# A helical minibinder against a DUF937 domain-containing protein

The starting design is an 84-residue minibinder that lays its second and third helices against a largely helical surface of its target, a DUF937 domain-containing protein. The structures and binding effects described here, however plausible, are computed rather than measured.

Target sequence: MFEKLFMLVKNNAGTAVIDNPAIPVKYHEAVINEASSSIIEVLKNQLETGKVKDLIKFFQFSGIYNNSLVTSIINKFANKLNNFYGIEPASAMLAANSLITPVMEELVKESKDAKNTDFGLSNFISKLSGNRTDMSGLVNQMMVA

Starting binder sequence: NDDDDERRRLKRLLTRLLRRLKRRILRRIRDDDDDDDPEAFARYADLASLAIFGFDNEMAEEEDDQDIDNLYFKVRLFRSLLRQ

Predicted structure:
Amino acid sequence: MFEKLFMLVKNNAGTAVIDNPAIPVKYHEAVINEASSSIIEVLKNQLETGKVKDLIKFFQFSGIYNNSLVTSIINKFANKLNNFYGIEPASAMLAANSLITPVMEELVKESKDAKNTDFGLSNFISKLSGNRTDMSGLVNQMMVA
Amino acid sequence: NDDDDERRRLKRLLTRLLRRLKRRILRRIRDDDDDDDPEAFARYADLASLAIFGFDNEMAEEEDDQDIDNLYFKVRLFRSLLRQ
């Protein structure tokens, strides 16, 4: 579990989940966990399909609005809301956009903070790859080059 | 294999349906003169644009990389948008 990511999701879940009448109270905790899982799953797929450079570019240079990676996360989470929890499709998309967008914005901001060694980009990518030490070195080389 | 061929056939059918639904949504946005509630129309247009952007991104991927469960969800989503 990515503790910092989970806290970012929880901190942004107020309007999108907790105060959202479309999401039954009994599912609030599960939905918050599902948002974290959806982010991790999409980011891991980038690594597993050889798109590490695209992932690094996203964290270093991309805006999050109209971004294909962010949109993929939103769609994956919305699909889970609809398929697993029975949330109406348009409501699921609205909730997913309302939660995922600010979480990804904060995640990018946190990854750029030089003082946050636990959430620096190379450390985050290493955790996505299962704590492979070689991934941290590779990411650092790509960032300098 | 018969299962792989059926899955590819289903993806193509869903893609054709989604392209048709996308055109209908875009026509609604283009042709809808929302004199009554401009904020509701803006929210609808934003949500529809997000949904269509996600579909277009998936169509840029190779067919084997496309997830059929995501295509089914997009059909449900596009139909929901047309009902509003």

The binder's Leu47, Leu50 and Leu77 gather around the target's Met93, and its Phe73 lies across target Ala78, Asn79, Asn82, Pro89 and Met93. Binder Phe53 and Asn57 meet the stretch around target Ser68, while Asn70, Arg76 and Ser80 hydrogen-bond to target Asn79, Asn82 and Glu88, respectively. Each trial mutates the best binder so far, called the reference, and is compared with it.

Trial 1. After Phe73→Tyr, Lys74→Arg and Arg76→Ala, the binder is predicted to lose affinity relative to the reference. The variant has no reliable pose, so only the old contacts can guide an explanation. Alanine cannot reproduce Arg76's hydrogen bond to target Asn82, and tyrosine adds a hydroxyl to a ring already packed against the target. Either could be costly, whereas Lys74 only grazes target Asn75.

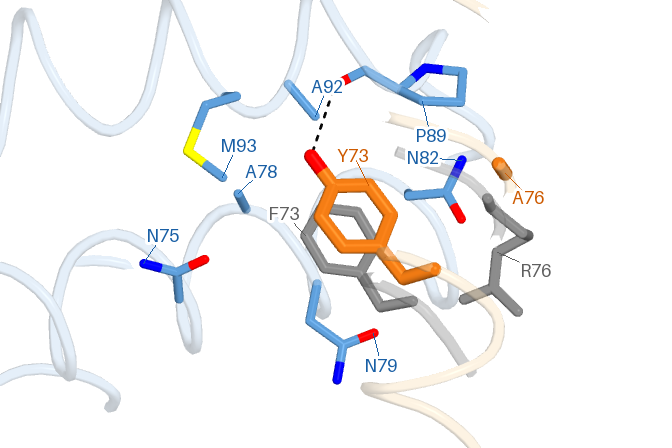
Phe73→Tyr and Arg76→Ala near target Asn79, Asn82 and Pro89, with old side chains in gray, new ones in orange and target residues in blue. Here and below, any dashes link polar atoms that lie close in one sampled model; the text counts only contacts that most of the models share.

Trial 2. Upon Asp69→Asn, Asn70→Thr and Phe73→Ile, the complex is expected to form far less readily. No dependable binding mode emerges. Threonine may be too short to keep Asn70's hydrogen bond to target Asn79, and branched isoleucine lacks the broad, flat face of Phe73. Asp69 has little contact to lose.

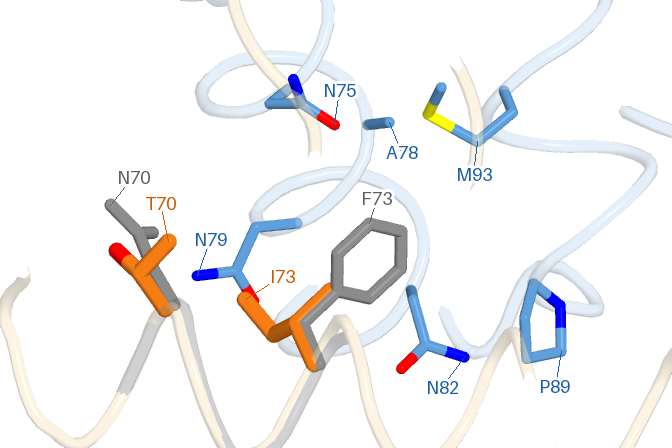
Phe73→Ile and Asn70→Thr, laid onto the reference pose, near target Asn75, Asn79 and Pro89.

Trial 3. The interaction made by the Leu50→Ala, Asp69→Arg and Phe73→Tyr variant is computed to lose much of its strength. Its placement is uncertain. Leu50 rests on target Ile74, Met93 and Asn97, a span that alanine probably cannot cover. Tyr73 again accompanies a loss, though neither trial isolates it.

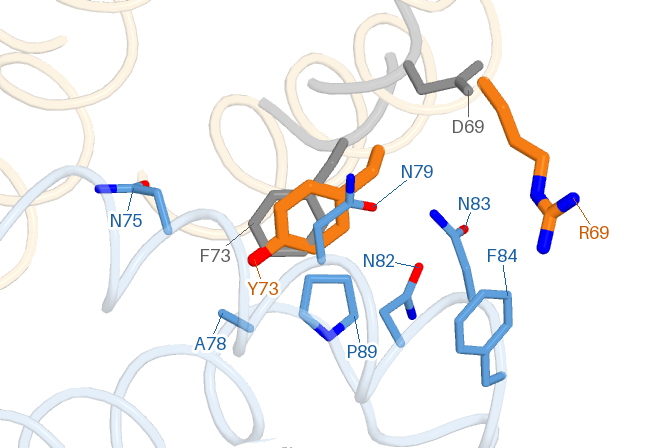
Phe73→Tyr and Asp69→Arg near target Asn79, Asn82 and Asn83.

Trial 4. Taken together, Phe53→Trp, Asp69→Leu and Arg76→His appear in the model to disfavor binding. The pose is again unresolved. Tryptophan may fit poorly where Phe53 meets target Asn66, Asn67, Ser68 and Thr71, and histidine lacks the reach with which Arg76 bonds to target Asn82.

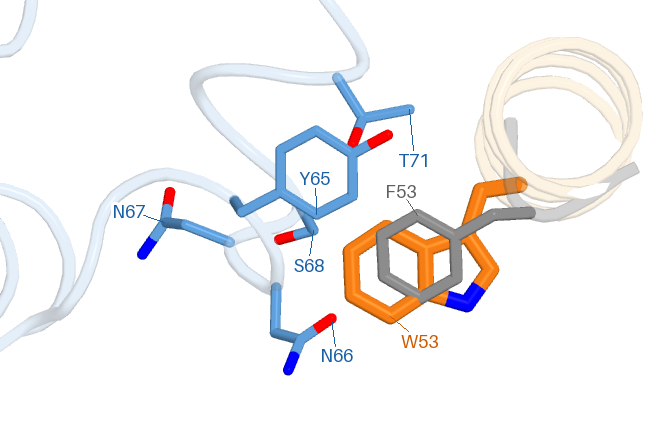
Phe53→Trp near target Tyr65, Asn66, Ser68 and Thr71.

Trial 5. After Asp35→Ser and Gly54→Ala, the binder shows a predicted gain in affinity. Loop position 35 makes no lasting target contact in either form. Ala54, in the second helix, keeps glycine's light touch on target Thr71 and Asn75 and also brushes Met93. Binder Leu47 picks up target Leu94, and Phe73 picks up target Asn75. Alanine may steady the helix while filling a small gap, although the two mutations are not separated. The variant becomes the reference.

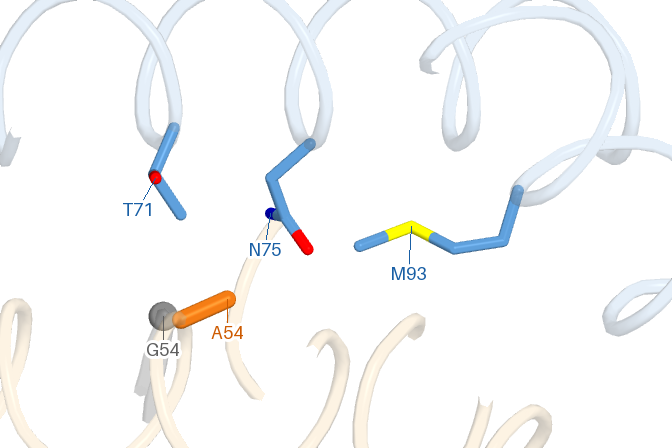
Gly54→Ala beside target Thr71, Asn75 and Met93.

Trial 6. Upon Asn70→Gln, the complex is predicted to form about as readily as before. In the current reference, Asn70 only skims target Asn75, Lys76 and Asn79. The longer amide hydrogen-bonds to Asn75 and leans on Asn79, but a new bond may merely replace one to water. The reference keeps Asn70.

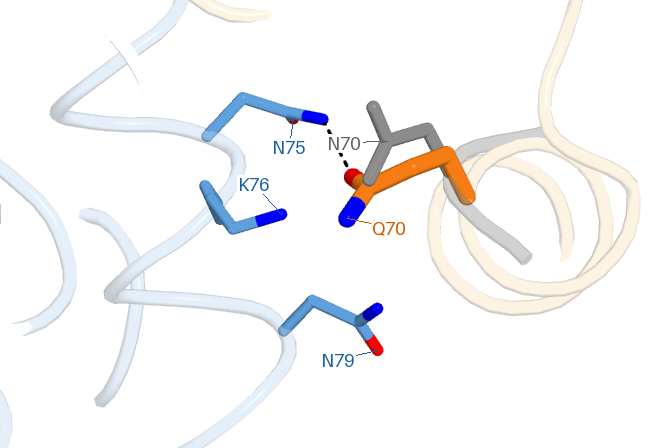
Asn70→Gln near target Asn75, Lys76 and Asn79.

Trial 7. The interaction made by the Leu50→Gln, Phe53→Ala and Gln84→Met variant weakens greatly in the prediction. No trustworthy pose is found. Glutamine puts a polar amide where Leu50 covers target Met93 and Asn97, and alanine removes the ring lying against target Asn66, Asn67 and Thr71. These changes probably outweigh that at the terminal Gln84, which hardly meets the target.

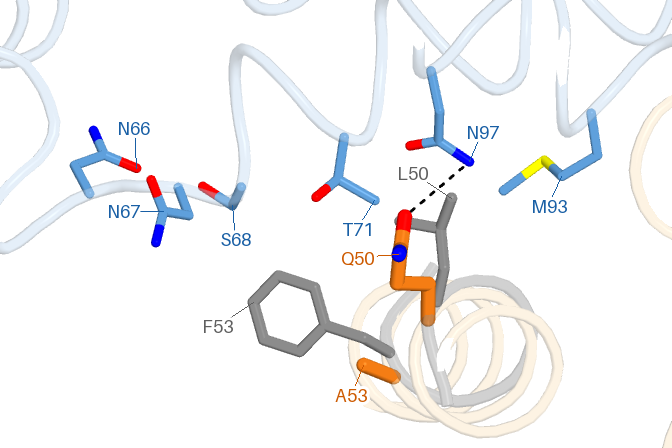
Leu50→Gln and Phe53→Ala near target Asn66, Thr71, Met93 and Asn97.

Trial 8. Taken together, Ala51→Thr, Ala54→Val and Leu77→Met are predicted to disfavor binding strongly. Position 51 still only grazes target Met93. Val54 packs against target Thr71, Ile74, Asn75 and Met93, and binder Phe55 joins the interface. However, Met77 lacks leucine's contact with target Met93, and binder Phe73 loses target Asn75 and Pro89. The added bulk may shift the binder at the expense of its third helix.

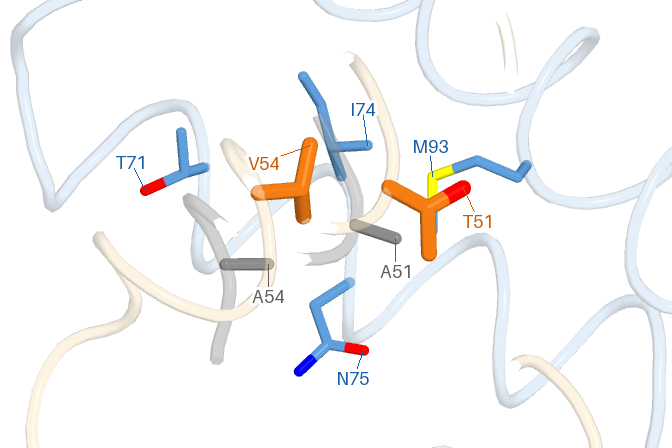
Ala54→Val and Ala51→Thr near target Thr71, Ile74, Asn75 and Met93.

Trial 9. After Leu13→Arg, Phe53→Arg and Asn57→Val, the binder is expected to gain affinity. Position 13, in the first helix, stays clear of the target. Arg53 gives up the ring's contacts with target Asn67 and Thr71 but hydrogen-bonds to Asn66, while Val57 covers target Thr71 as well as Ser68. A flexible hydrogen-bond donor plausibly suits this polar loop, with valine taking over some packing. Binder Leu50, Ala54 and Arg76 also gain contacts, with target Ile74, Asn75 and Asn83, respectively. All three mutations are carried forward.

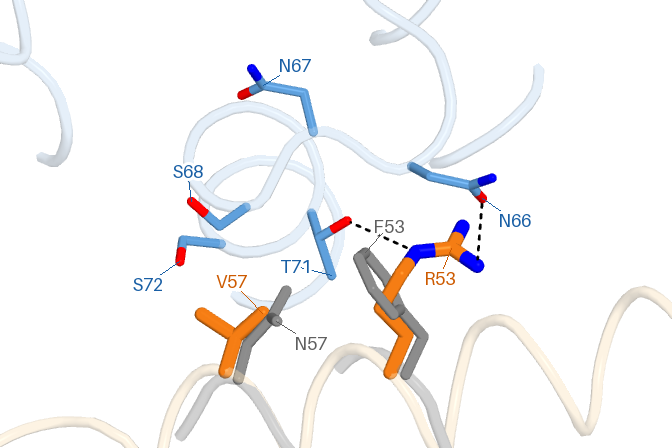
Phe53→Arg and Asn57→Val near target Asn66, Ser68 and Thr71.

Trial 10. Upon Leu50→Gln, Arg53→Leu and Ser80→Tyr, the modelled complex forms far less readily. The binder cannot be placed with assurance. Leucine cannot make Arg53's hydrogen bond to target Asn66, tyrosine is a bulky substitute for the serine bonded to target Glu88, and Gln50 again brings polarity to the patch around target Met93. Any of these could contribute.

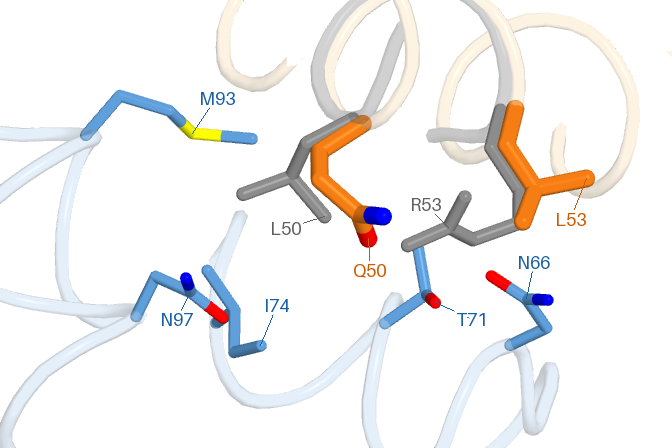
Leu50→Gln and Arg53→Leu, laid onto the reference pose, near target Asn66, Ile74 and Met93.

Trial 11. The interaction made by the Asn70→Ser and Leu77→Gly variant is predicted to weaken sharply. Its binding mode is undetermined. Glycine removes the side chain covering target Pro89, Ala90 and Met93 and may loosen the third helix. Serine may also fall short of target Asn79, to which Asn70 is bonded in this reference.

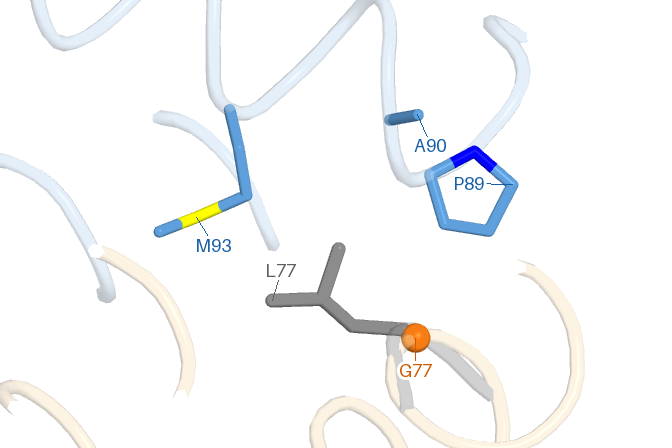
Leu77→Gly opposite target Pro89, Ala90 and Met93.

Trial 12. Taken on its own, Asp65→Glu appears in the calculation to favor binding. Neither residue holds a steady target contact from this loop position, so local contacts do not explain the gain. Elsewhere, binder Glu58 bonds to target Asn75 and Asn79, and Ala54 settles on target Met93, while binder Leu47, Val57 and Asn70 lose target Ala90, Ser68 and Asn79, respectively. Glu65 enters the reference.

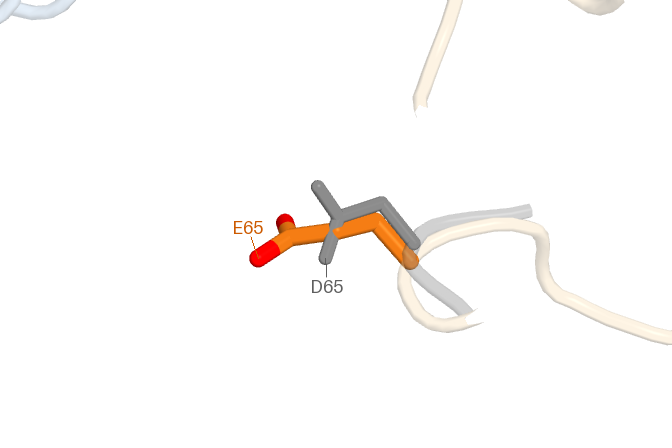
Asp65→Glu, with the old binder laid onto the new pose and no target residue near enough to be drawn.

Trial 13. After Lys74→Asn, Ser80→Ala and Leu81→Ile, the binder shows a computed gain in affinity. Asn74 keeps lysine's hydrogen bond to target Asn75 but not that to Asn79. Position 80 remains marginal, and position 81 stays off the interface. Binder Arg53 gains a bond to target Thr71, Val57 regains target Ser68, and Glu61 forms a salt bridge with target Lys51, although Glu58's bonds and Ala54's packing on target Met93 lapse. The benefit may come from this wider resettling, and all three mutations are kept.

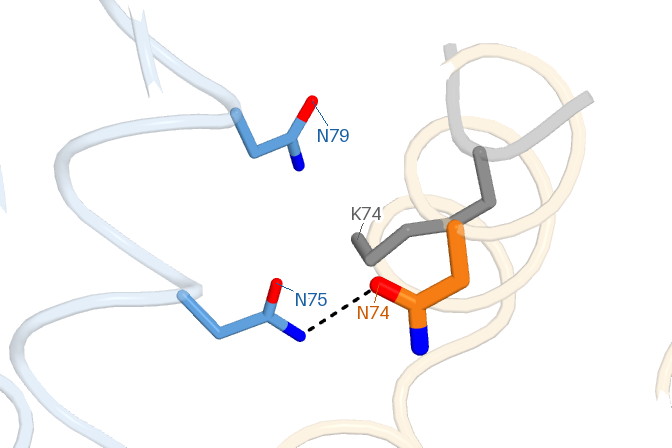
Lys74→Asn beside target Asn75 and Asn79.

Trial 14. Upon Arg53→Lys, Ala54→Gly and Glu61→Gln, the complex is predicted to form less readily. Lys53 keeps the hydrogen bond to target Asn66 but not that to Thr71, perhaps because an amine cannot bridge partners as a guanidinium can. Gly54 only brushes target Asn75, on which alanine packs, and neutral Gln61 forfeits the salt bridge to target Lys51. Each mutation gives something up, and the reference stands.

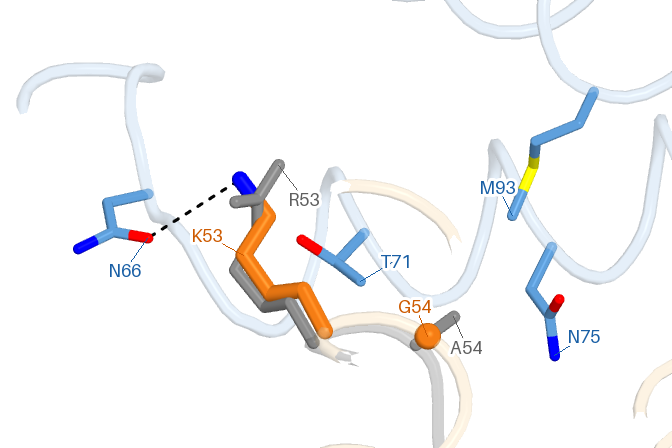
Arg53→Lys and Ala54→Gly near target Asn66, Thr71 and Asn75.

Trial 15. The interaction made by the Leu47→Asn, Glu58→Gln and Asn70→Ser variant is expected to be far weaker. Of Leu47's target partners, Ala90, Met93 and Leu94, asparagine retains only Leu94, suggesting a poor match to this nonpolar surface. Ser70 loses the hydrogen bond to target Asn79, and Gln58 merely skims target Asn75. The salt bridges from binder Glu61 and Asp67 to target Lys51 and Lys76 also disappear.

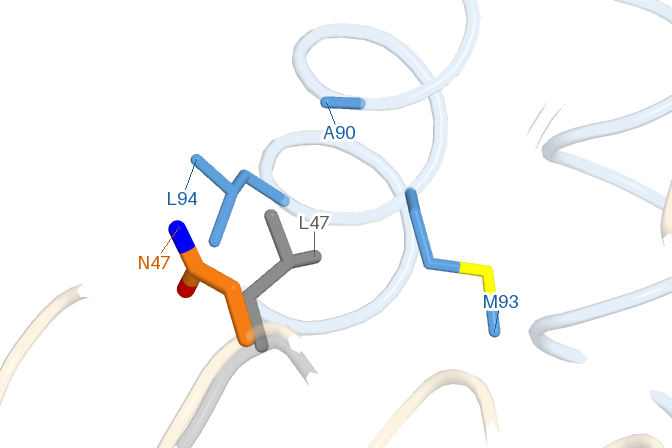
Leu47→Asn beside target Ala90, Met93 and Leu94.

Trial 16. Taken together, Ala54→Leu and Leu77→His appear, by prediction, to disfavor binding strongly. No convincing pose remains. Leucine may be too large where Ala54 meets target Asn75, and histidine offers a polar ring to the nonpolar target residues Pro89, Ala90 and Met93.

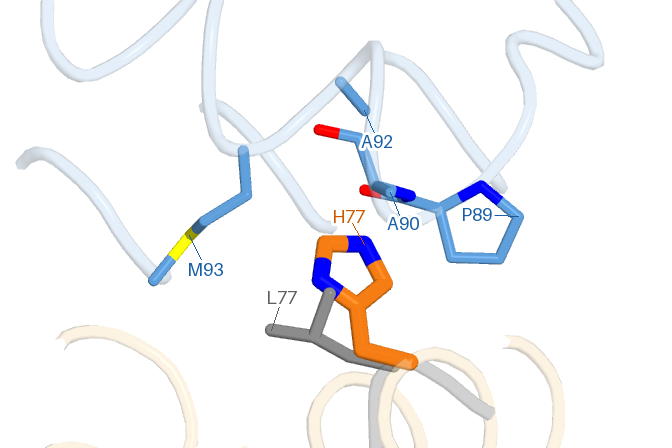
Leu77→His, laid onto the reference pose, near target Pro89, Ala90 and Met93.

Trial 17. After Arg53→His, Phe73→Val and Leu77→Phe, the binder is predicted to suffer a large loss in affinity. Its position on the target is unclear. Histidine is probably too short to bond to both target Asn66 and Thr71, valine cannot match Phe73's spread from target Asn75 to Pro89, and a ring at position 77 may crowd the space leucine fills.

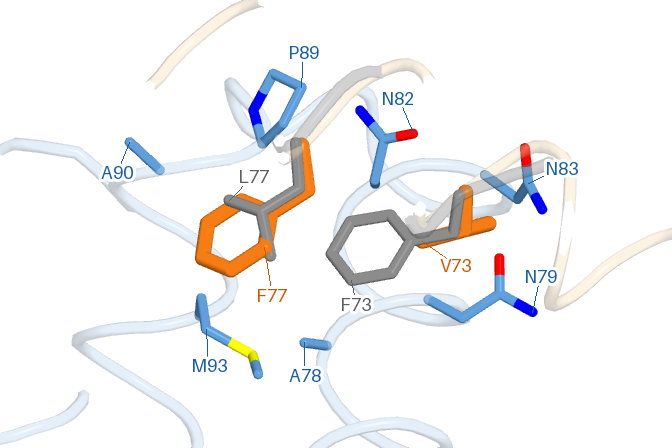
Phe73→Val and Leu77→Phe, laid onto the reference pose, near target Ala78, Asn82, Pro89 and Met93.

Trial 18. Upon Leu47→Val and Ala54→Tyr, the complex is computed to form far less readily. Val47 no longer reaches target Met93. Tyr54 trades target Asn75 for Thr71, Ile74, Met93 and a hydrogen bond to Asn97. Despite further new contacts nearby, binder Arg53 loses its bond to target Thr71, and the salt bridges from Glu61 and Asp67 break. As with valine at position 54, extra bulk may unseat other contacts.

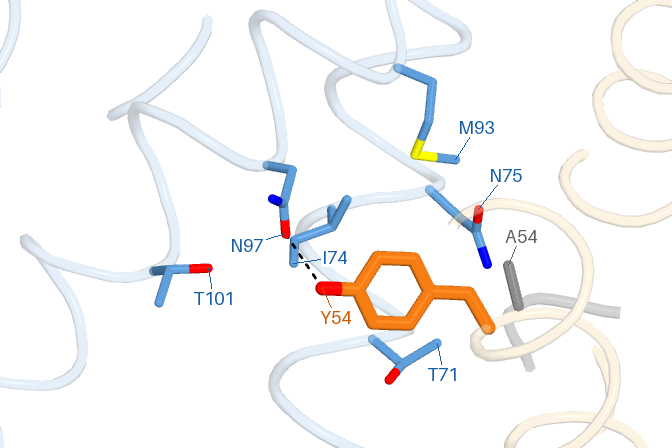
Ala54→Tyr near target Thr71, Ile74, Met93 and Asn97.

The best design is that of trial 13, which also carries the mutations of trials 5, 9 and 12. It is predicted to bind far better than the starting design, with a confidently modelled interface.

Final binder sequence: NDDDDERRRLKRRLTRLLRRLKRRILRRIRDDDDSDDPEAFARYADLASLAIRAFDVEMAEEEDEQDIDNLYFNVRLFRAILRQ

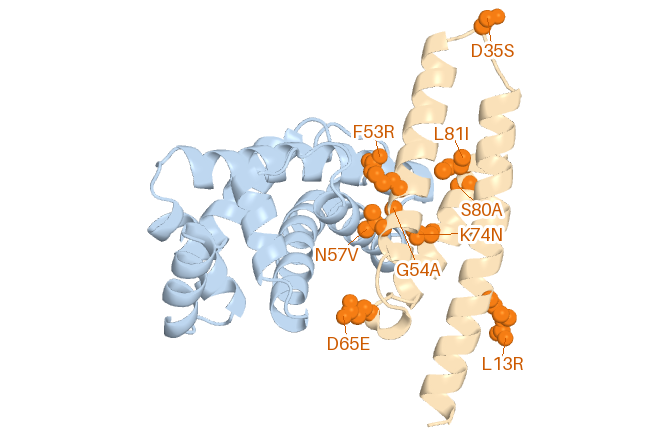
The final complex, with the target in pale blue, the binder in pale orange and side chains that differ from the start as orange spheres.

The predictions favor a nonpolar center with a polar rim, although most mutations are tested in groups, so single preferences are inferences. At the center, the binder's Leu47, Leu50 and Leu77 cover target Met93 and its neighbors, and Phe73 spreads from target Asn75 to Pro89. Every variant altering any of these fares worse, even with another hydrophobic residue. Binder position 54 appears to suit alanine: larger side chains can add contacts, yet occur only in variants with large predicted losses.

At the rim, the models favor binder Arg53 bonding to target Asn66 and Thr71, with Val57 packed alongside. Amides at binder positions 70 and 74, together with Arg76, serve target Asn79, Asn75 and Asn82. An acidic loop completes the fit, with Glu61 and Glu65 paired with target Lys51, and Asp67 with target Lys76. The changes to avoid, on these predictions, are smaller or more polar residues in the leucine cluster, replacement of Phe73, bulk at position 54, and shortened or neutralized side chains among the rim's bonding partners.